Mutational analysis of a minibinder against glutathione peroxidase

The target was glutathione peroxidase: MSRYLLISLFFFAPLAAQAADCPPLLAQQGHLQKLRSKVDLDLCELYAGKPLLVVNTASHCGFTPQFKGLEAIYQRYKGQGLEVLGVPSDDFKQEDADTEVTAKVCYGNYGVTFNMTQVQPVRGDDAIPLFKELARQADQAPRWNFYKYVVDRQGKVVGEFPSLTKPDDPALQAAIEKAIASQP

The starting binder, which served as the first template, was: GISMEEIQQLIKDAKAGDEQAFQKLMSVLQAAEILREKLTPEQLAEYDKVYAQAAKIEEQLNKAAQ

In silico complex, binder last:
Amino acid sequence: MSRYLLISLFFFAPLAAQAADCPPLLAQQGHLQKLRSKVDLDLCELYAGKPLLVVNTASHCGFTPQFKGLEAIYQRYKGQGLEVLGVPSDDFKQEDADTEVTAKVCYGNYGVTFNMTQVQPVRGDDAIPLFKELARQADQAPRWNFYKYVVDRQGKVVGEFPSLTKPDDPALQAAIEKAIASQP
Amino acid sequence: GISMEEIQQLIKDAKAGDEQAFQKLMSVLQAAEILREKLTPEQLAEYDKVYAQAAKIEEQLNKAAQ
Repeated sequence: MSRYLLISLFFFAPLAAQAADCPPLLAQQGHLQKLRSKVDLDLCELYAGKPLLVVNTASHCGFTPQFKGLEAIYQRYKGQGLEVLGVPSDDFKQEDADTEVTAKVCYGNYGVTFNMTQVQPVRGDDAIPLFKELARQADQAPRWNFYKYVVDRQGKVVGEFPSLTKPDDPALQAAIEKAIASQP
Repeated sequence: GISMEEIQQLIKDAKAGDEQAFQKLMSVLQAAEILREKLTPEQLAEYDKVYAQAAKIEEQLNKAAQ
């Protein structure tokens, strides 16, 4: 009489995906396409647990100095975990039908190393989920180009700065440092 | 080009809550920022005054919408 030995294999479930730790701000948007590319930006994979500066940018050349200032912020703080996400928009484009070529040149020449998305709506009923949630938390939607939303590691807006707050403004940088110091 | 008289009218109208005037004023400041490094000291001082006035108007409009 042979006794059959049943070996029970324990299947260990894999560790939970990092998406389970993704704050609602990033998870509600999920994905955006990188500017002038087919590259998919998975916001949870890129930014969950990181301090984040989100800026709606112009779609044309009128803002070259602010792009340089935003790159300087990124270079200053990226070693401390700061990420920067630029979201171009046409929502505040004035009547200038003859600058199509200028818009193309500007994005190619800014030298920014942080991610830029494809052009998105950032205000009103058509705003992407990311900007609806930023506006809800800050009690302020973008009124113009270059609104700056400082987001802590838990996906909470800890500072909102309007268009005419320059990237080197001490209050903006203090909010960034607060976001860097926040708990993951 | 836009004249200083036109800019002052935009400032007046934006202070009164005219959103289109505010948006036009912002587009003027954006265009002028490209040329900032080429401005004379007198032109730069005037640009800085308009910039400061526009920043206060932006704060006023944001507060009024709350």

All structures and binding outcomes described here were computational predictions, and none was measured experimentally.

The first mutant combined Q30Y in helix 2 with L61F and N62D in helix 3. Binder Q30 had rested against target F63 and W144, while L61 contacted target R143 and N62 hydrogen-bonded to target Q140, R143 and Y147. Predicted affinity fell sharply. The tyrosine met target F63, Q66 and F146 but left W144, and the hydrogen bonds to R143 disappeared. The aspartate lay near target E160, suggesting charge repulsion as an additional cost.

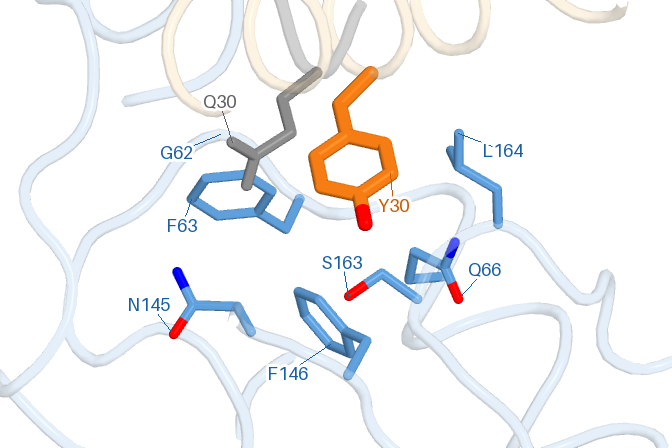
Q30Y near target F63, Q66 and F146, with the old side chain gray, the new one orange and target residues blue. Dashes in these pictures mark polar contacts in a single prediction; the text follows the consensus of the predictions, so the two can differ.

The next mutant carried K24A in helix 2 with A54P and A55P in helix 3. Binder K24 and A54 had only grazed target Q94 and L164, respectively, whereas A55 sat against that leucine. The combination was predicted to impair binding severely, and no reliable bound arrangement emerged. Proline lacks the backbone amide hydrogen that a helix uses, so consecutive prolines probably disrupted helix 3.

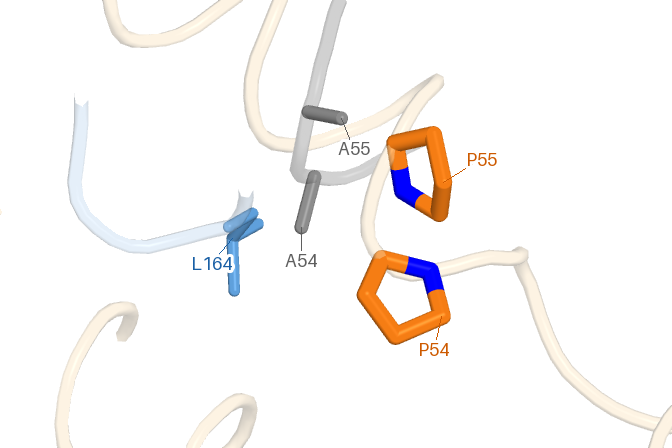
A54P and A55P beside target L164, with the mutant superimposed on the template's pose.

E19Y, A55G and Q66S were introduced together. Binder E19, in helix 2, had formed a salt bridge with target R143, A55 had contacted target L164, and the terminal Q66 had brushed target D139 and Q140. Predicted affinity decreased greatly. The binder shifted, the tyrosine hydrogen-bonded to the target R143 backbone, and the glycine scarcely reached L164. Both the lost charge pair and glycine's flexibility may have contributed.

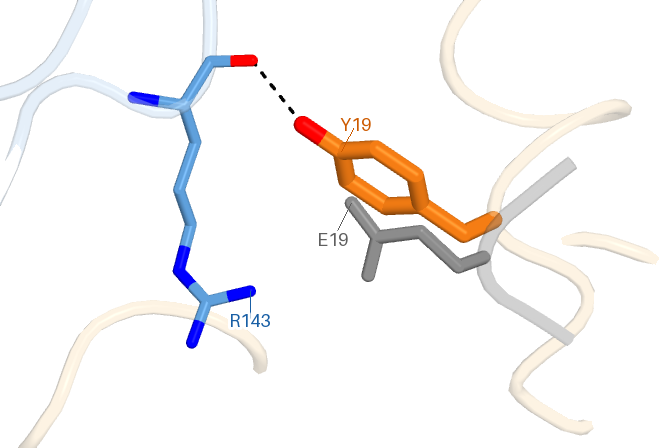
E19Y beside target R143.

Y51F removed a hydroxyl from helix 3. The tyrosine had hydrogen-bonded to the backbone of target L164 while lying against L164 and K166. This mutation was expected to reduce affinity substantially. Phenylalanine preserved the packing but not the hydrogen bond, suggesting that the hydroxyl was an important anchor.

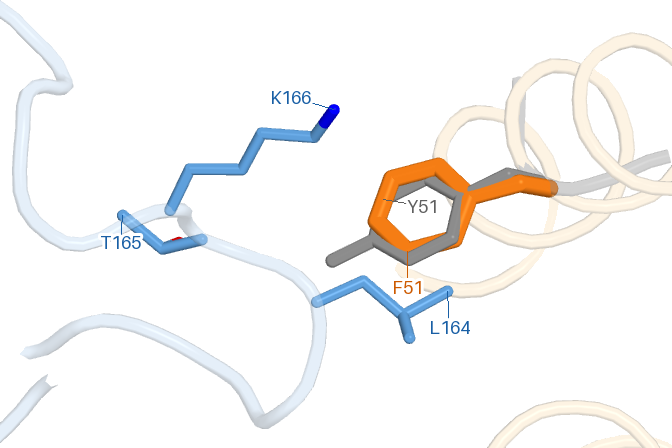
Y51F with target L164, T165 and K166.

E58L replaced a helix 3 glutamate that touched target P162 and hydrogen-bonded to Y147, S163 and the backbone of S163 and L164. Predicted affinity fell. The new leucine contacted target P162 and L164, but the binder moved and its L61 lost contact with target R143. Nonpolar contact apparently could not replace a carboxylate accepting hydrogen bonds from hydroxyls and backbone amides.

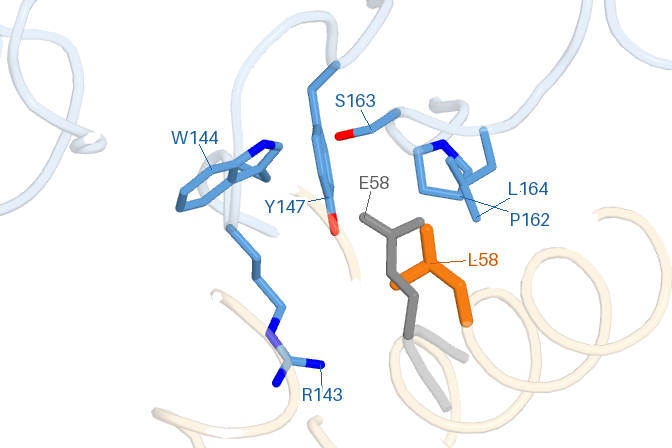
E58L among target Y147, P162, S163 and L164.

Q30G, A31V and I34E all altered helix 2. Binder Q30 had contacted target F63 and W144, A31 had no persistent partner, and I34 had lain against target G62. Predicted affinity increased, and this mutant became the template. The glutamate nestled against target C61, G62 and T64, hydrogen-bonding to the backbone of G62, F63 and T64 and to the T64 side chain. The valine reached target A97, and binder M26 gained contact with target F63, perhaps using room left by the glycine. Backbone amides suit a carboxylate, which plausibly explained part of the gain, although this mutant did not separate the mutations.

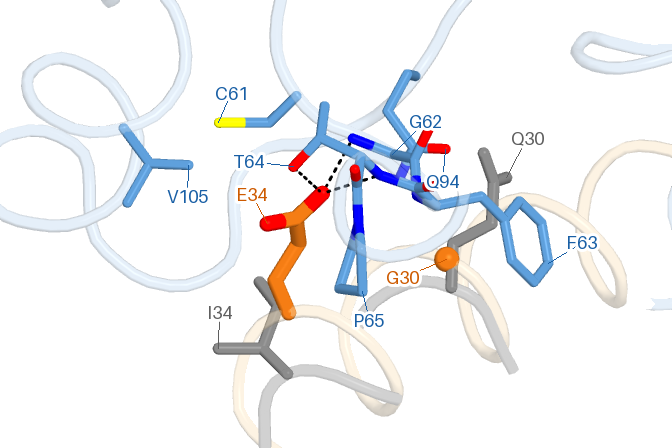
I34E and Q30G near target C61, G62, F63, T64 and Q94.

On this template, F22S replaced a helix 2 ring that lay against target R143. A large decrease in predicted affinity followed. Serine made no lasting target contact, and the binder settled into a different position. The aromatic face had probably helped to hold the arginine and orient the helix.

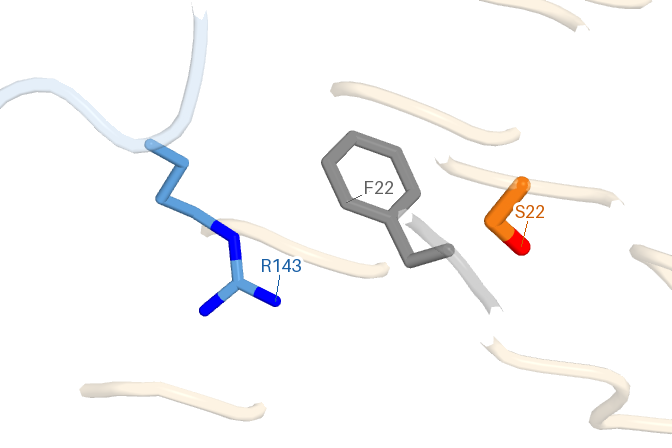
F22S beside target R143.

L29A shortened a helix 2 side chain that touched target F63 and L164. The mutation was predicted to impair binding. Alanine only skimmed target L164, and binder M26 also lost contact with target F63. A new salt bridge between binder E33 and target K166 apparently did not offset the reduced hydrophobic coverage.

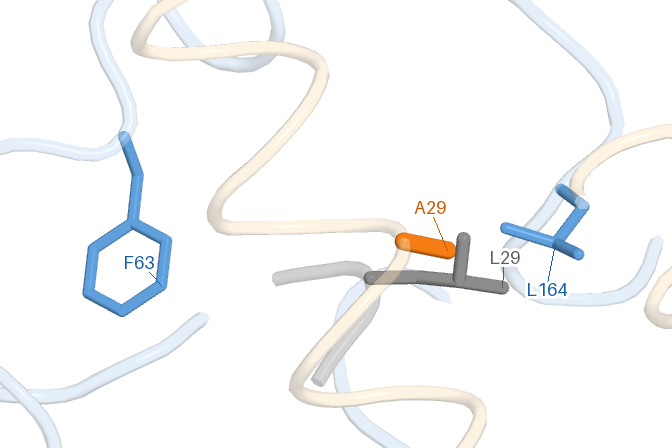
L29A with target F63 and L164.

M26F changed the helix 2 methionine that contacted target F63, W144 and L164. Predicted affinity fell steeply. The ring kept those partners and added target S163, but binder F22 moved from target R143 to L164. A rigid ring may have displaced neighbors that the flexible methionine accommodated.

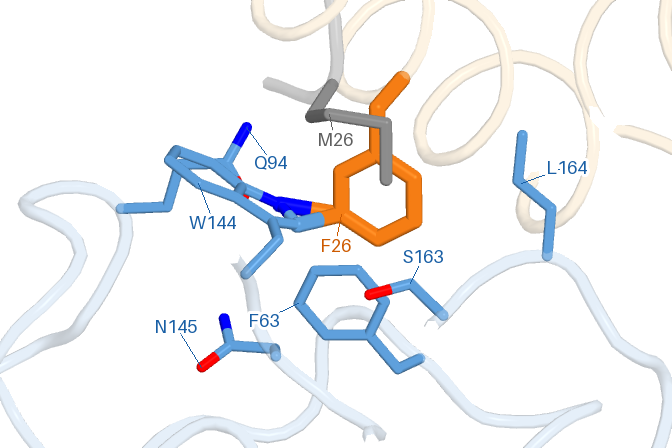
M26F among target F63, W144, S163 and L164.

A55L enlarged the helix 3 alanine that rested on target L164. Predicted affinity was essentially unchanged, and the template was retained. Leucine touched the same target residue, suggesting that there was room for extra bulk but little to gain from it.

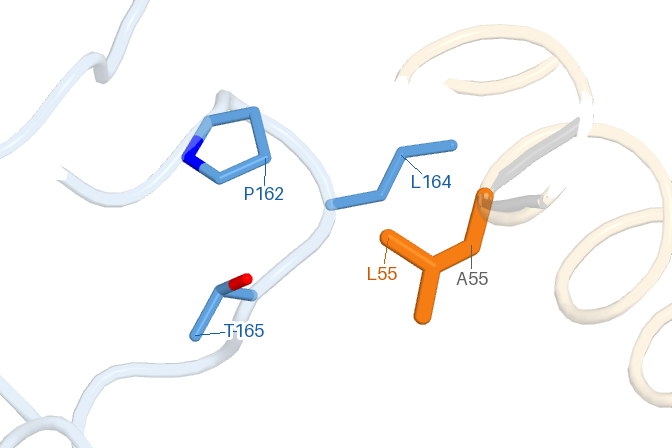
A55L near target P162, L164 and T165.

F22L and L35M in helix 2 were combined with L61D in helix 3. Binder F22 and L61 had both contacted target R143, and L35 had touched target A97. Together the mutations were expected to reduce affinity greatly. The aspartate formed a salt bridge with target R143, but neither new helix 2 residue maintained a target contact. The added charge pair seemingly could not compensate for lost packing, consistent with the F22S result.

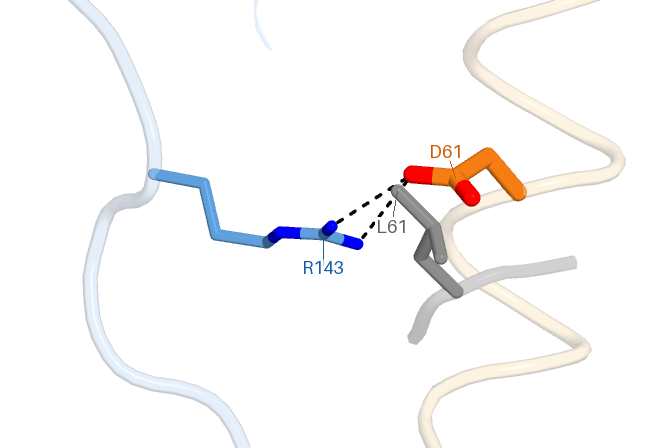
L61D beside target R143.

E34S replaced the glutamate that hydrogen-bonded to target G62, F63 and T64. Predicted affinity decreased. Serine made only glancing contact with target G62 and A97, and binder M26, L29 and E33 all lost their hold on target F63. This single mutation supported a role for binder E34 itself, probably because its length and charge secured this end of helix 2.

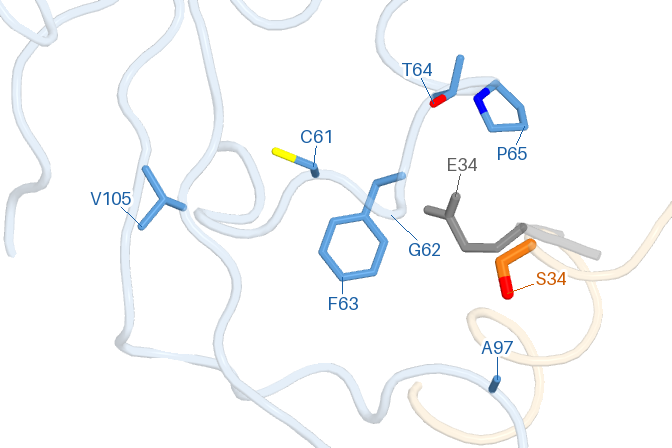
E34S near target G62, F63, T64 and A97.

E34S was then combined with Y51R and E58D. Binder E34 had hydrogen-bonded to target G62 through T64, Y51 to target L164, and E58 to target Y147, S163 and L164. Predicted affinity fell drastically, and the complex could not be modelled with confidence. Disturbing hydrogen bonds on both helices may have left too little anchoring, but individual effects were unresolved.

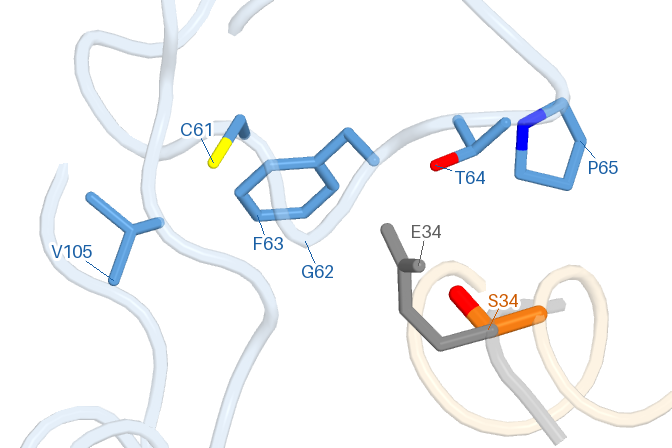
E34S with target C61, G62, F63 and T64.

E33D shortened a helix 2 side chain lying against target F63 and P65 while preserving its charge. Predicted affinity rose, and the mutation was carried into the template. Aspartate touched the same residues, so the contacts did not explain the gain.

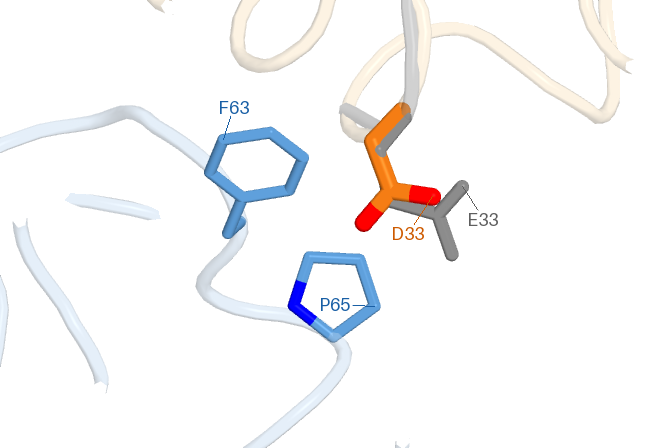
E33D beside target F63 and P65.

E19R and Q23A in helix 2 were made together with the terminal mutation Q66L. Binder E19 had paired with target R143, Q23 had leaned on target W144, and Q66 in this template had hydrogen-bonded to the target D139 backbone. The set was predicted to impair binding severely, and the binder could not be placed reliably. Repulsion between the new arginine and target R143 was plausible, although the other mutations could also have contributed.

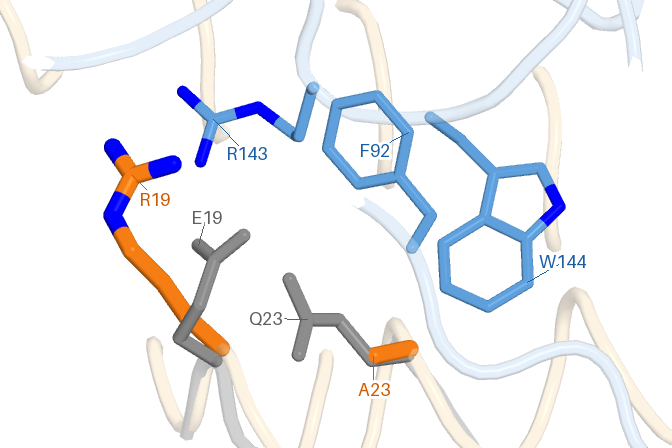
Q23A and E19R near target F92, R143 and W144, with the mutant superimposed on the template's pose.

Another mutant combined E19A, Y51H and E58Q. Binder E19 had supplied the salt bridge to target R143, while Y51 and E58 both hydrogen-bonded to the target L164 backbone, the glutamate also engaging target Y147 and S163. Predicted affinity decreased sharply, and no dependable model of the complex was obtained. Histidine and glutamine can form hydrogen bonds, but their altered reach or charge, together with removal of the salt bridge, may have undermined the interface.

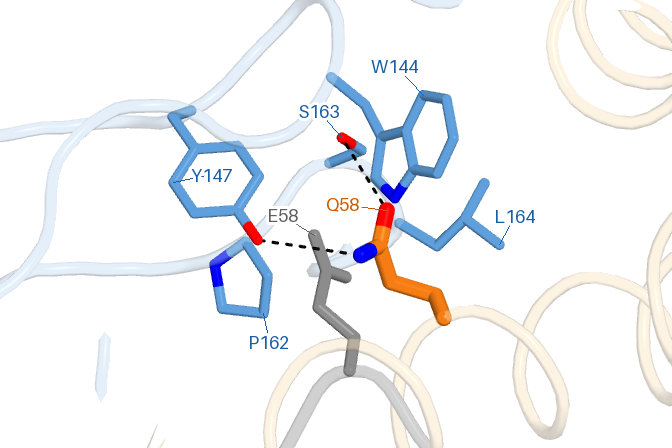
E58Q among target Y147, P162, S163 and L164.

The best design overall carried Q30G, A31V, E33D and I34E, and had a confidently modelled interface and higher predicted affinity than the starting binder. Its sequence was: GISMEEIQQLIKDAKAGDEQAFQKLMSVLGVADELREKLTPEQLAEYDKVYAQAAKIEEQLNKAAQ

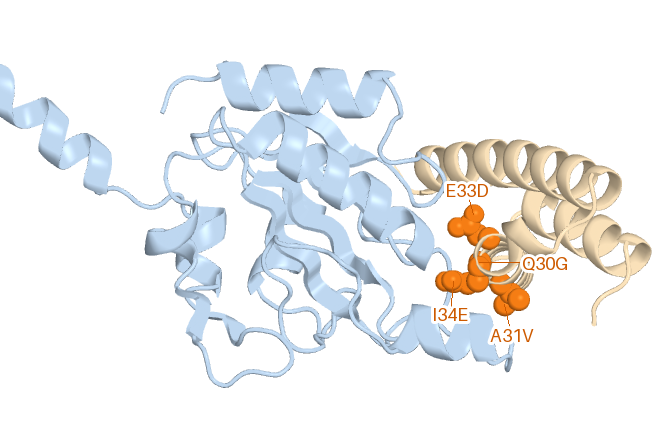
The final complex, with the target pale blue, the binder pale orange and side chains differing from the start shown as orange spheres.

Overall, the predictions favored a binder that covered target F63, W144 and L164 with nonpolar side chains and hydrogen-bonded to the exposed backbone nearby. The preferred polar anchors were glutamate at binder position 34 for target G62 through T64, tyrosine at 51 for target L164, and glutamate at 58 for target Y147, S163 and L164. Flexible methionine at 26 and leucine at 29 supplied the hydrophobic cover, and aspartate was preferred to glutamate at 33. Target R143 was best served by an aromatic ring at binder position 22, accompanied by E19, L61 and N62. Those accompanying residues, like binder G30 and V31, were assessed only in combinations. Position 55 accepted alanine or leucine.

The predictions disfavored removing the hydroxyl at binder position 51 or the carboxylates at 34 and 58, shrinking 22 or 29, and placing phenylalanine at 26. With less certainty, because the evidence came from combined mutations, they also argued against proline or glycine in the middle of helix 3 and against like charges facing target R143 or E160.